# Mutations in a minibinder against a DUF6894 family protein

The site on this DUF6894 family protein from Aureimonas sp. SK2 mixes many acidic side chains with nonpolar ones, spread over a helix, strands and loops. A binder has to cover the nonpolar surface without stranding the carboxylates that it cuts off from water. Every structure and effect described here was computed, and none was measured.

Target sequence: MPRFFFHLFDGSEVVSDPEGMELAGLCEAKTEARADCRGFAVEELRSGRPFPIWSAVEICDGDGRVVHREWCRSLIPMTPIDHLRDPVAAEDAQRQAARGSRPGAGS

Starting binder sequence: SELEELRRRLRELQREIAELEERRAELRRRGGSPEELAEVERELRRAFYNANMTIRRIERELQ

Predicted starting complex, target first:
């Protein structure tokens, strides 16, 4: 099985993965890289730092070639413009929308 | 075994993190320079990244 290495670009420096892991292919490597991104992003937030928008896990093959970059910002979910119409949330949003704003709650 | 090597690596990383956290606490108490604090924070970031990665590899080996 090919071996892939998961190096972290933290926005300025690279943190090396010296061991790598054997995986069936790039699809599995992308899954691992996304999990590594998630772990890194959680630790940054826990430590009081901003979400690492400019960080990525670089997947390298055994020849040292970067075959994929998994950007941490790809973890940010897309919020639909059309919100679901929960009757309770709609009432709260109506009161807030009188000012042209929406509170940080997902209503 | 692969699992035993991963566990040894994790123990090393845990020791390193504990030492770096203690050093950070000391720098905070005595008012260490911004450069000293930044270096410890970089080392902690590196160690946490590798520790999280190692934990996930252990979990994979247990499956």
């Amino acid at each position: 099985m090919p071996r892939f290495f998961f190096h972290l670009f933290d926005g300025s420096e690279v943190v090396s993965d010296p061991e790598g892991m054997e995986l069936a292919g790039l699809c599995e490597a992308k899954t691992e890289a996304r999990a590594d991104c998630r772990g890194f992003a959680v630790e940054e937030l826990r430590s009081g730092r901003p979400f690492p928008i400019w960080s990525a896990v670089e997947i390298c093959d055994g020849d040292g070639r970067v075959v994929h970059r998994e950007w941490c910002r790809s973890l940010i979910p897309m919020t639909p413009i059309d919100h679901l119409r929960d009757p309770v949330a709609a009432e709260d949003a109506q009161r807030q929308a009188a000012r042209g704003s929406r509170p940080g709650a997902g209503s | 075994s692969e699992l035993e090597e991963l566990r040894r690596r994790l123990r090393e990383l845990q020791r390193e993190i504990a030492e770096l956290e203690e050093r950070r606490a000391e720098l905070r108490r005595r008012g260490g320079s911004p450069e000293e604090l930044a270096e410890v924070e970089r080392e902690l970031r590196r160690a946490f990244y590798n520790a999280n990665m190692t934990i996930r590899r252990i979990e994979r080996e247990l499956q």

The 63-residue minibinder met the target mainly through its second helix. Each variant was made from the current lead, initially the starting design, and compared with it.

## 1. Tyr49Trp

The predicted effect of Tyr49Trp on binding was a reduction. Binder Tyr49, in the second helix, hydrogen-bonded to the backbone of target Phe6 and rested against Leu8, Val15, Asp36 and Val57. Tryptophan kept all of these and also reached His7 and Phe40. Elsewhere, binder Arg9 paired with target Glu19, while binder Arg56 lost touch with target Ala35. The larger ring may have disturbed the helix's seating, though the contacts give no clear cause. Tyrosine stayed.

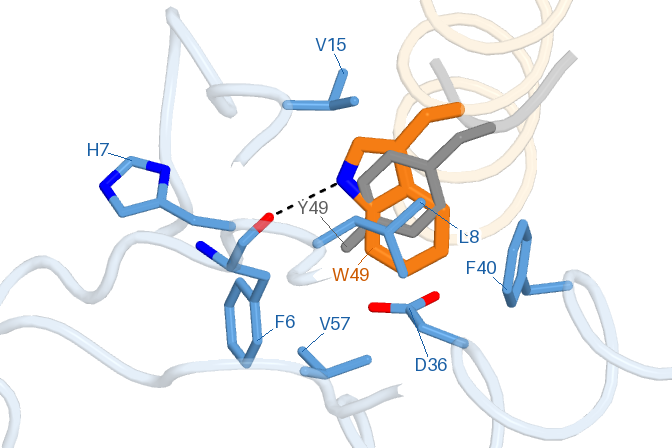
Tyr49Trp near target Phe6, Leu8, Val15 and Phe40, with the old side chain gray, the new one orange and target residues blue. Only one of the repeated predictions is pictured each time, with dashes for its possible hydrogen bonds; the description keeps to bonds found in a majority of the models.

## 2. Leu6Phe

The binder bearing Leu6Phe was predicted to engage the target about as tightly as the current lead. Both side chains, projecting from the first helix, only grazed target Glu19, which has little to gain from a nonpolar neighbor. Binder Glu2 formed a salt bridge with target Arg3 but also approached the like-charged Glu22. The mutation was not kept.

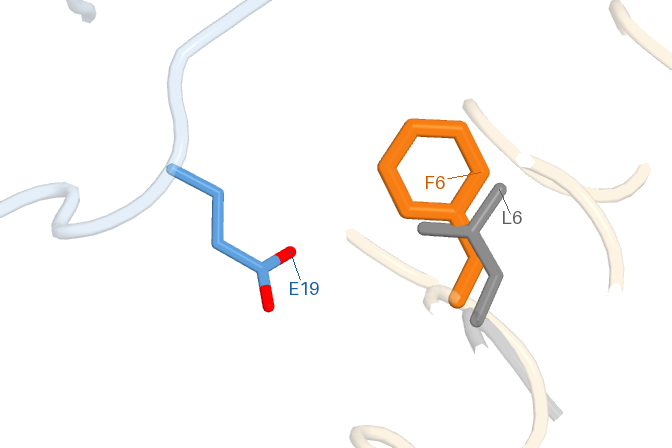
Leu6Phe beside target Glu19.

## 3. Arg56Trp

Against the current lead, Arg56Trp lost heavily on predicted binding. Binder Arg56 had lain along the target helix, touching Ala35, forming salt bridges with Glu32 and Asp36, and hydrogen-bonding to the Glu32 backbone. The variant could not be placed reliably on the target. A rigid, neutral indole was probably a poor substitute for a flexible cation between two carboxylates.

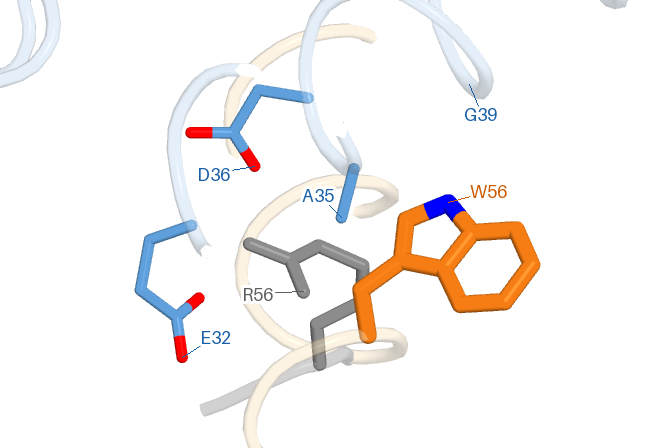
Arg56Trp with target Glu32, Ala35 and Asp36.

## 4. Met53Phe

For Met53Phe, the computed call was much weaker binding. Binder Met53 had fitted against target Asp17 and Asp36, between a loop and the helix. With phenylalanine, no dependable complex emerged, suggesting that this space could not take a broad, rigid ring.

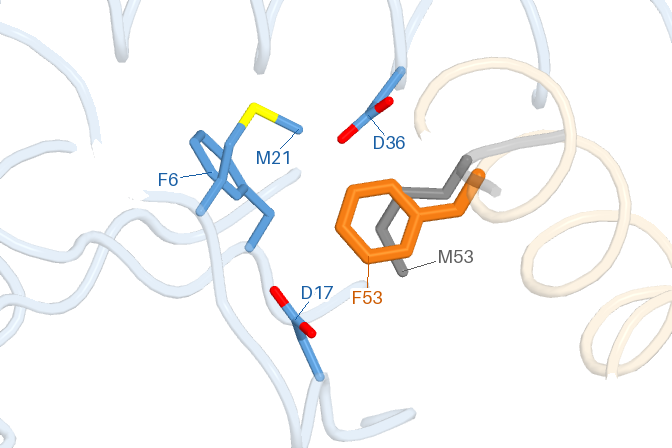
Met53Phe near target Asp17 and Asp36.

## 5. Arg46Val

Arg46Val reduced predicted binding. Binder Arg46 had leaned on target Val15 without forming a salt bridge. Valine kept that contact, but binder Tyr49 lost its own with Val15. A short, branched side chain may have supported the local packing less well, and valine also favors helices less than arginine does.

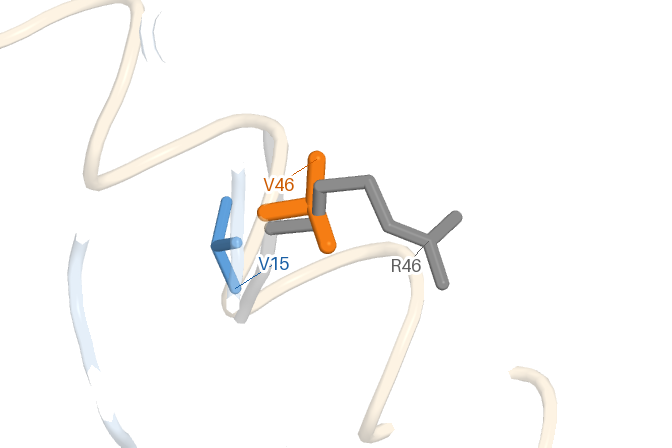
Arg46Val beside target Val15.

## 6. Arg45Asp

With Arg45Asp, the binder was expected to hold the target far less tightly than the current lead. Binder Arg45 had covered target Asp10 and Phe40 and formed salt bridges with Asp10 and Glu44, despite the nearby positive charge of target Arg49. The variant's position on the target was uncertain. Aspartate presumably both lacked the reach to cover Phe40 and repelled the acids.

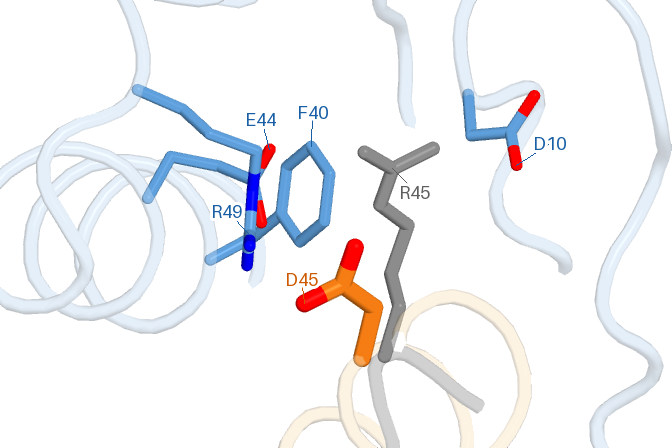
Arg45Asp, laid onto the earlier design's pose, with target Asp10, Phe40, Glu44 and Arg49.

## 7. Arg57Leu

Arg57Leu lost by a wide margin in the prediction. Binder Arg57 had paired with target Asp17 while lying over Gly20 and Met21 in the same loop. No trustworthy arrangement was found for the variant. Leucine offered nonpolar surface but no charge, so the missing salt bridge was a plausible cause.

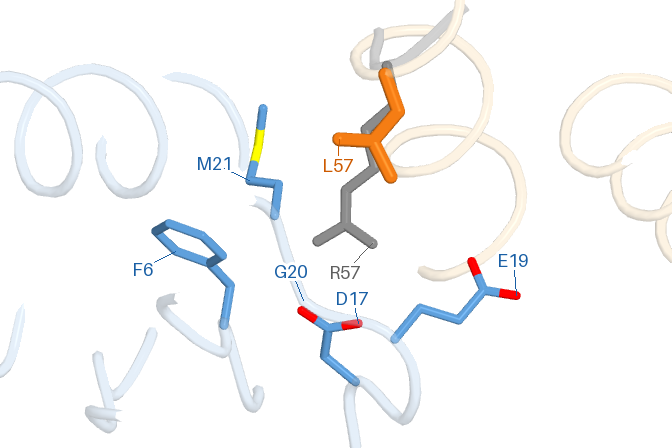
Arg57Leu, laid onto the earlier design's pose, with target Asp17, Gly20 and Met21.

## 8. Arg45Val

The call for Arg45Val was weaker predicted binding. Valine gave up both of binder Arg45's salt bridges and only brushed target Phe40, Glu44 and Arg49. Binder Arg9 picked up a salt bridge with target Glu19, which did not make up the loss. The setback was milder than with aspartate, consistent with valine removing an attraction without adding a repulsion.

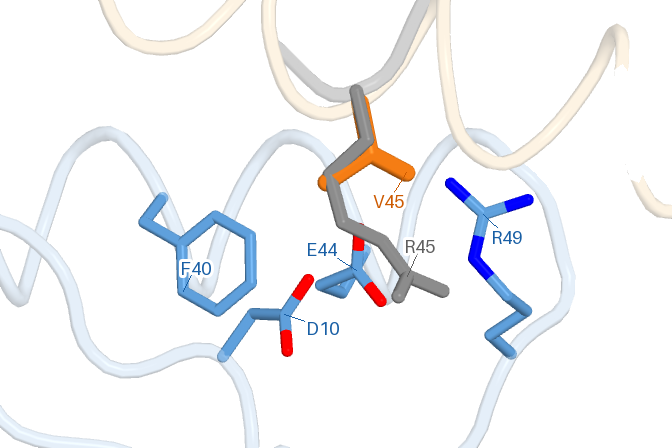
Arg45Val with target Asp10, Phe40, Glu44 and Arg49.

## 9. Phe48Asn

The modelled effect of Phe48Asn on binding was an improvement. Binder Phe48 had rested against Glu43 on the target helix, and asparagine did the same. A small polar amide may have suited that charged neighbor better than a phenyl ring, although no new hydrogen bond appeared. Binder Arg9 again paired with target Glu19, but it had also done so in two losing variants. This variant became the current lead.

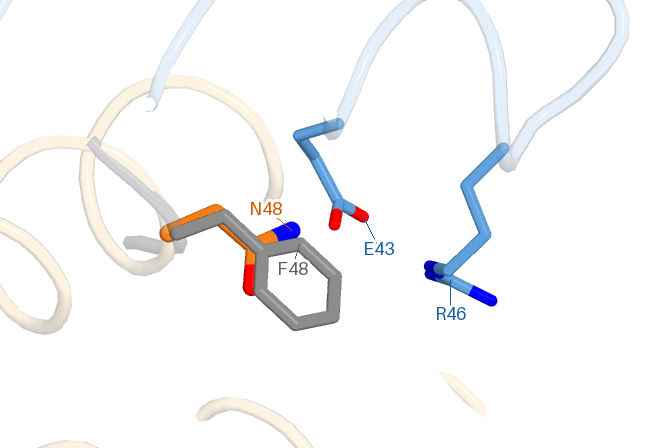
Phe48Asn near target Glu43 and Arg46.

## 10. Arg45Asn + Tyr49Trp + Arg56Asn

The binder bearing Arg45Asn + Tyr49Trp + Arg56Asn was predicted to engage the target much less tightly than the current lead. The two arginines had formed salt bridges with target Asp10 and Asp36, and the tyrosine had bonded to the Phe6 backbone. The variant had no well-defined placement. Tyr49Trp had already been unfavorable alone, and removing two cations probably added to the damage, but their shares could not be separated.

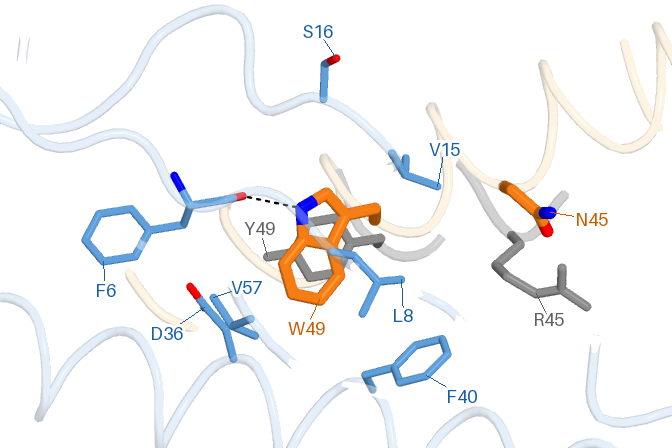
Tyr49Trp and Arg45Asn, with target Phe6, Leu8, Val15, Asp36 and Phe40.

## 11. Asn52Gly

Against the current lead, Asn52Gly roughly tied on predicted binding. Binder Asn52 had only skimmed target Gly39 and Glu43, and glycine made no lasting contact. The side chain apparently contributed little here, and the lead was unchanged.

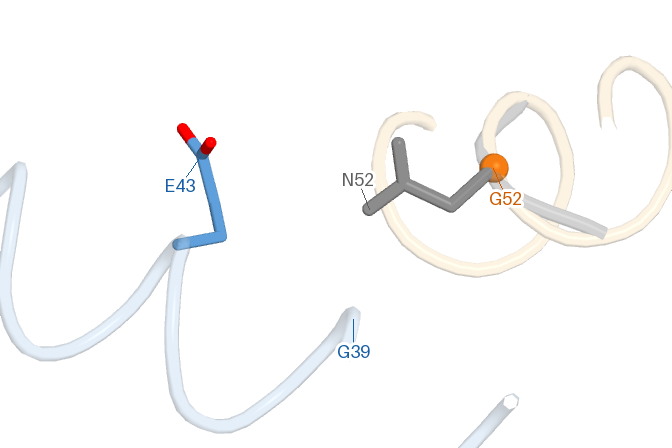
Asn52Gly near target Gly39 and Glu43.

## 12. Arg56Gln

For Arg56Gln, the computed call was weakened binding. In the current lead, binder Arg56 touched target Ala35 and Asp36 and formed a salt bridge with the latter. Glutamine kept only the Ala35 contact. As with tryptophan, the result suggested that Asp36 needed a positive partner.

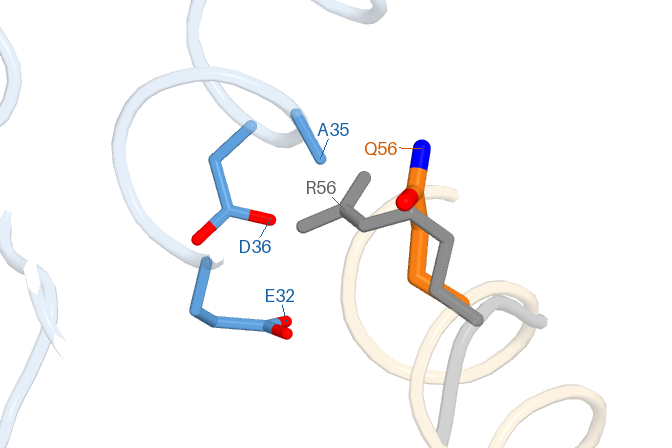
Arg56Gln with target Glu32, Ala35 and Asp36.

## 13. Met53Leu

Met53Leu improved predicted binding. Leucine sat against target Asp17 and Asp36 just as binder Met53 had, so the contacts did not account for the gain. With fewer rotatable bonds, leucine may have filled the space at a lower entropic cost, while avoiding the bulk of phenylalanine. This variant became the current lead.

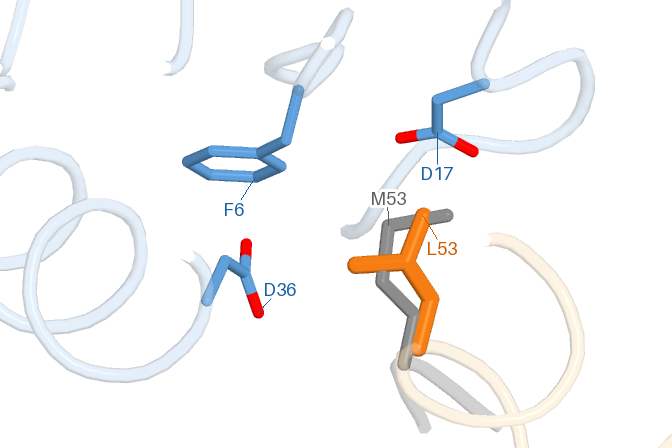
Met53Leu near target Asp17 and Asp36.

## 14. Arg45Glu + Arg46Lys + Leu53Ile

With Arg45Glu + Arg46Lys + Leu53Ile, the binder was expected to hold the target less tightly than the current lead. Binder Glu45 still lay against target Asp10 and Phe40, but like charges replaced the salt bridges to Asp10 and Glu44. Binder Lys46 kept the contact with target Val15, Ile53 kept those with Asp17 and Asp36, and Arg56 gained packing against Asp36. The charge reversal was the likeliest cause, though it was not isolated.

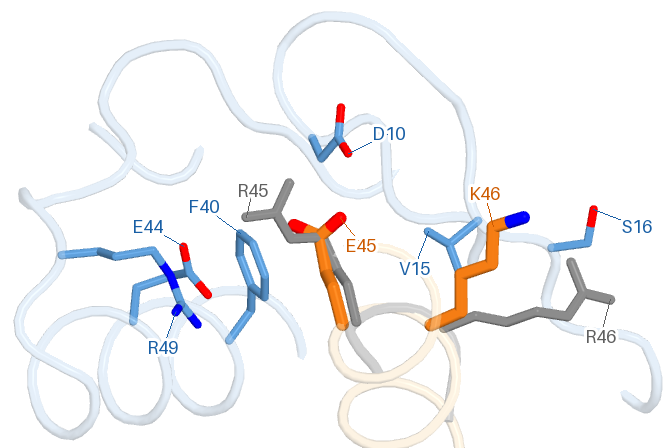
Arg45Glu and Arg46Lys, with target Asp10, Val15, Phe40 and Glu44.

## 15. Leu6Lys + Arg45Lys + Asn52Gly

Against the current lead, Leu6Lys + Arg45Lys + Asn52Gly won on predicted binding. Binder Lys6 formed a salt bridge with target Glu19, where leucine had made no stable contact. Binder Lys45 kept the packing on target Asp10 and Phe40 and the bridge to Asp10. It lost the bridge to Glu44 but also the close approach to target Arg49. Glycine removed a hydrogen bond that binder Asn52 made to the target Gly39 backbone in this lead. Binder Arg56 settled against target Asp36 and released Glu32.

The added charge pair and the relieved repulsion were both plausible contributors, but no single mutation could be credited. All three were carried into the new lead.

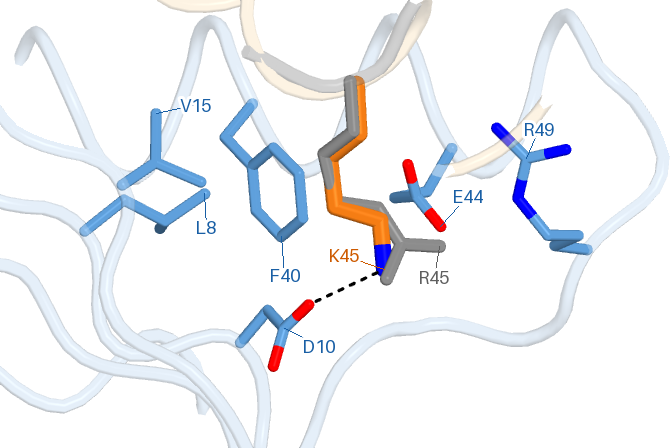
Arg45Lys with target Asp10, Phe40, Glu44 and Arg49.

## 16. Arg57Tyr

For Arg57Tyr, the prediction was much weaker binding. Tyrosine preserved binder Arg57's packing over target Gly20 and Met21 and replaced the Asp17 salt bridge with a hydrogen bond. Binder Arg56 traded its packing on target Asp36 for a bridge to Glu32, and binder Arg60 reached target Leu23. A neutral hydrogen bond apparently could not stand in for the charge.

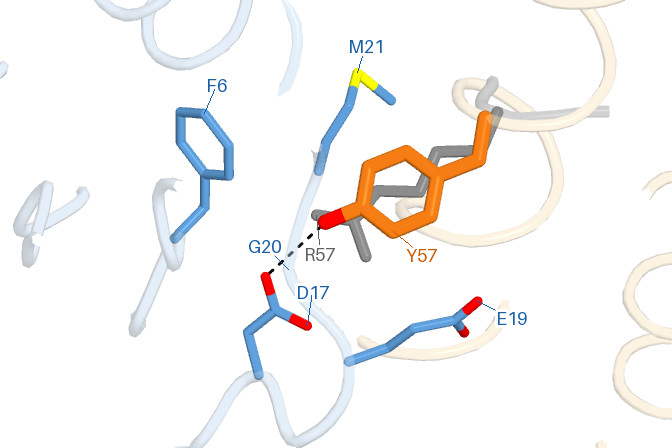
Arg57Tyr with target Asp17, Gly20 and Met21.

## 17. Glu21Lys + Arg56Tyr + Arg60Glu

The predicted effect of Glu21Lys + Arg56Tyr + Arg60Glu was a large reduction in binding. Binder Glu21, in the first helix, had no persistent target contact. Binder Arg56 had paired with target Asp36, and Arg60 with Glu32 while touching Met21. The variant could not be positioned with any certainty. Removing both cations and placing an acid near Glu32 probably explained this, though the mutations were not tested separately.

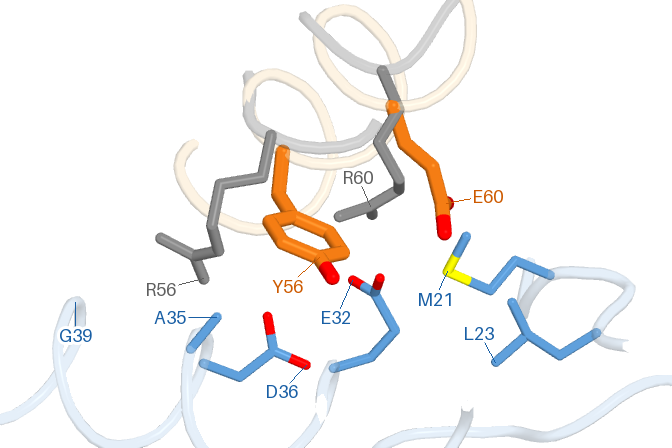
Arg56Tyr and Arg60Glu, laid onto the earlier design's pose, with target Met21, Glu32, Ala35 and Asp36.

## 18. Arg57Met

The binder bearing Arg57Met was predicted to engage the target far less tightly than the current lead. Methionine kept the contact with target Met21 but lost Gly20 and the Asp17 salt bridge. Binder Arg56 again shifted from packing on target Asp36 to pairing with Glu32. Branched, aromatic and flexible neutral residues had all fared badly at binder position 57, pointing to charge as the missing property.

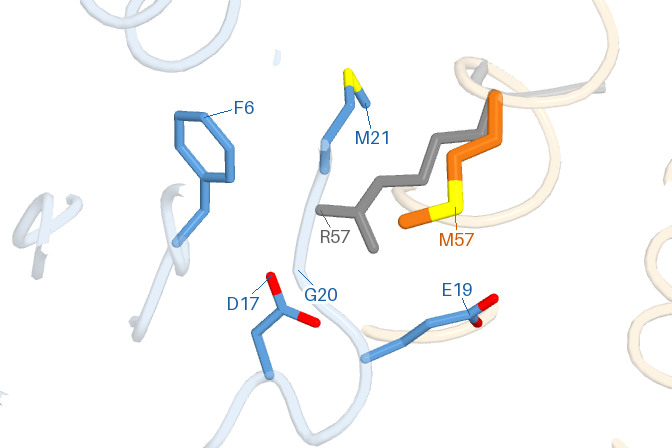
Arg57Met with target Asp17, Gly20 and Met21.

## What the target wants from a binder

The best design was variant 15, which carried Leu6Lys, Arg45Lys, Phe48Asn, Asn52Gly and Met53Leu. Its interface was modelled with confidence, and its predicted binding was far better than that of the starting design.

Final binder sequence: SELEEKRRRLRELQREIAELEERRAELRRRGGSPEELAEVERELKRANYNAGLTIRRIERELQ

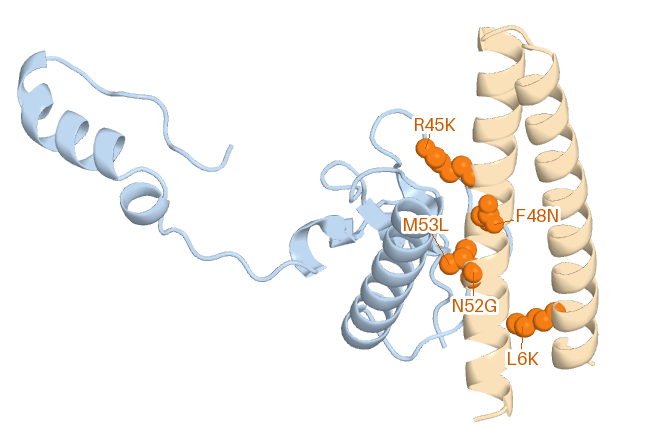
The whole final complex, with the target pale blue, the binder pale orange and the side chains that differ from the start as orange spheres.

Above all, the predictions favored long, positive side chains on the binder's second helix that paired with a target acid while covering adjacent surface. These were Arg57 at target Asp17, Arg56 at Asp36, and lysine or arginine at position 45 beside Asp10 and Phe40. The binder's Arg60, Lys6 and Glu41 paired with target Glu32, Glu19 and Arg49, respectively, though the value of each pair was never isolated.

Between the charges, the predictions favored fit over size. On the binder, that meant tyrosine at 49 against the target Phe6 backbone, Leu8 and Val15, leucine at 53 between target Asp17 and Asp36, and asparagine at 48 beside target Glu43. Arginine was preferred to valine at binder position 46, over target Val15, while position 52 tolerated glycine. The predictions argued against larger rings at binder positions 49 and 53, neutral residues at 45, 56 and 57, and acids facing the target's carboxylates.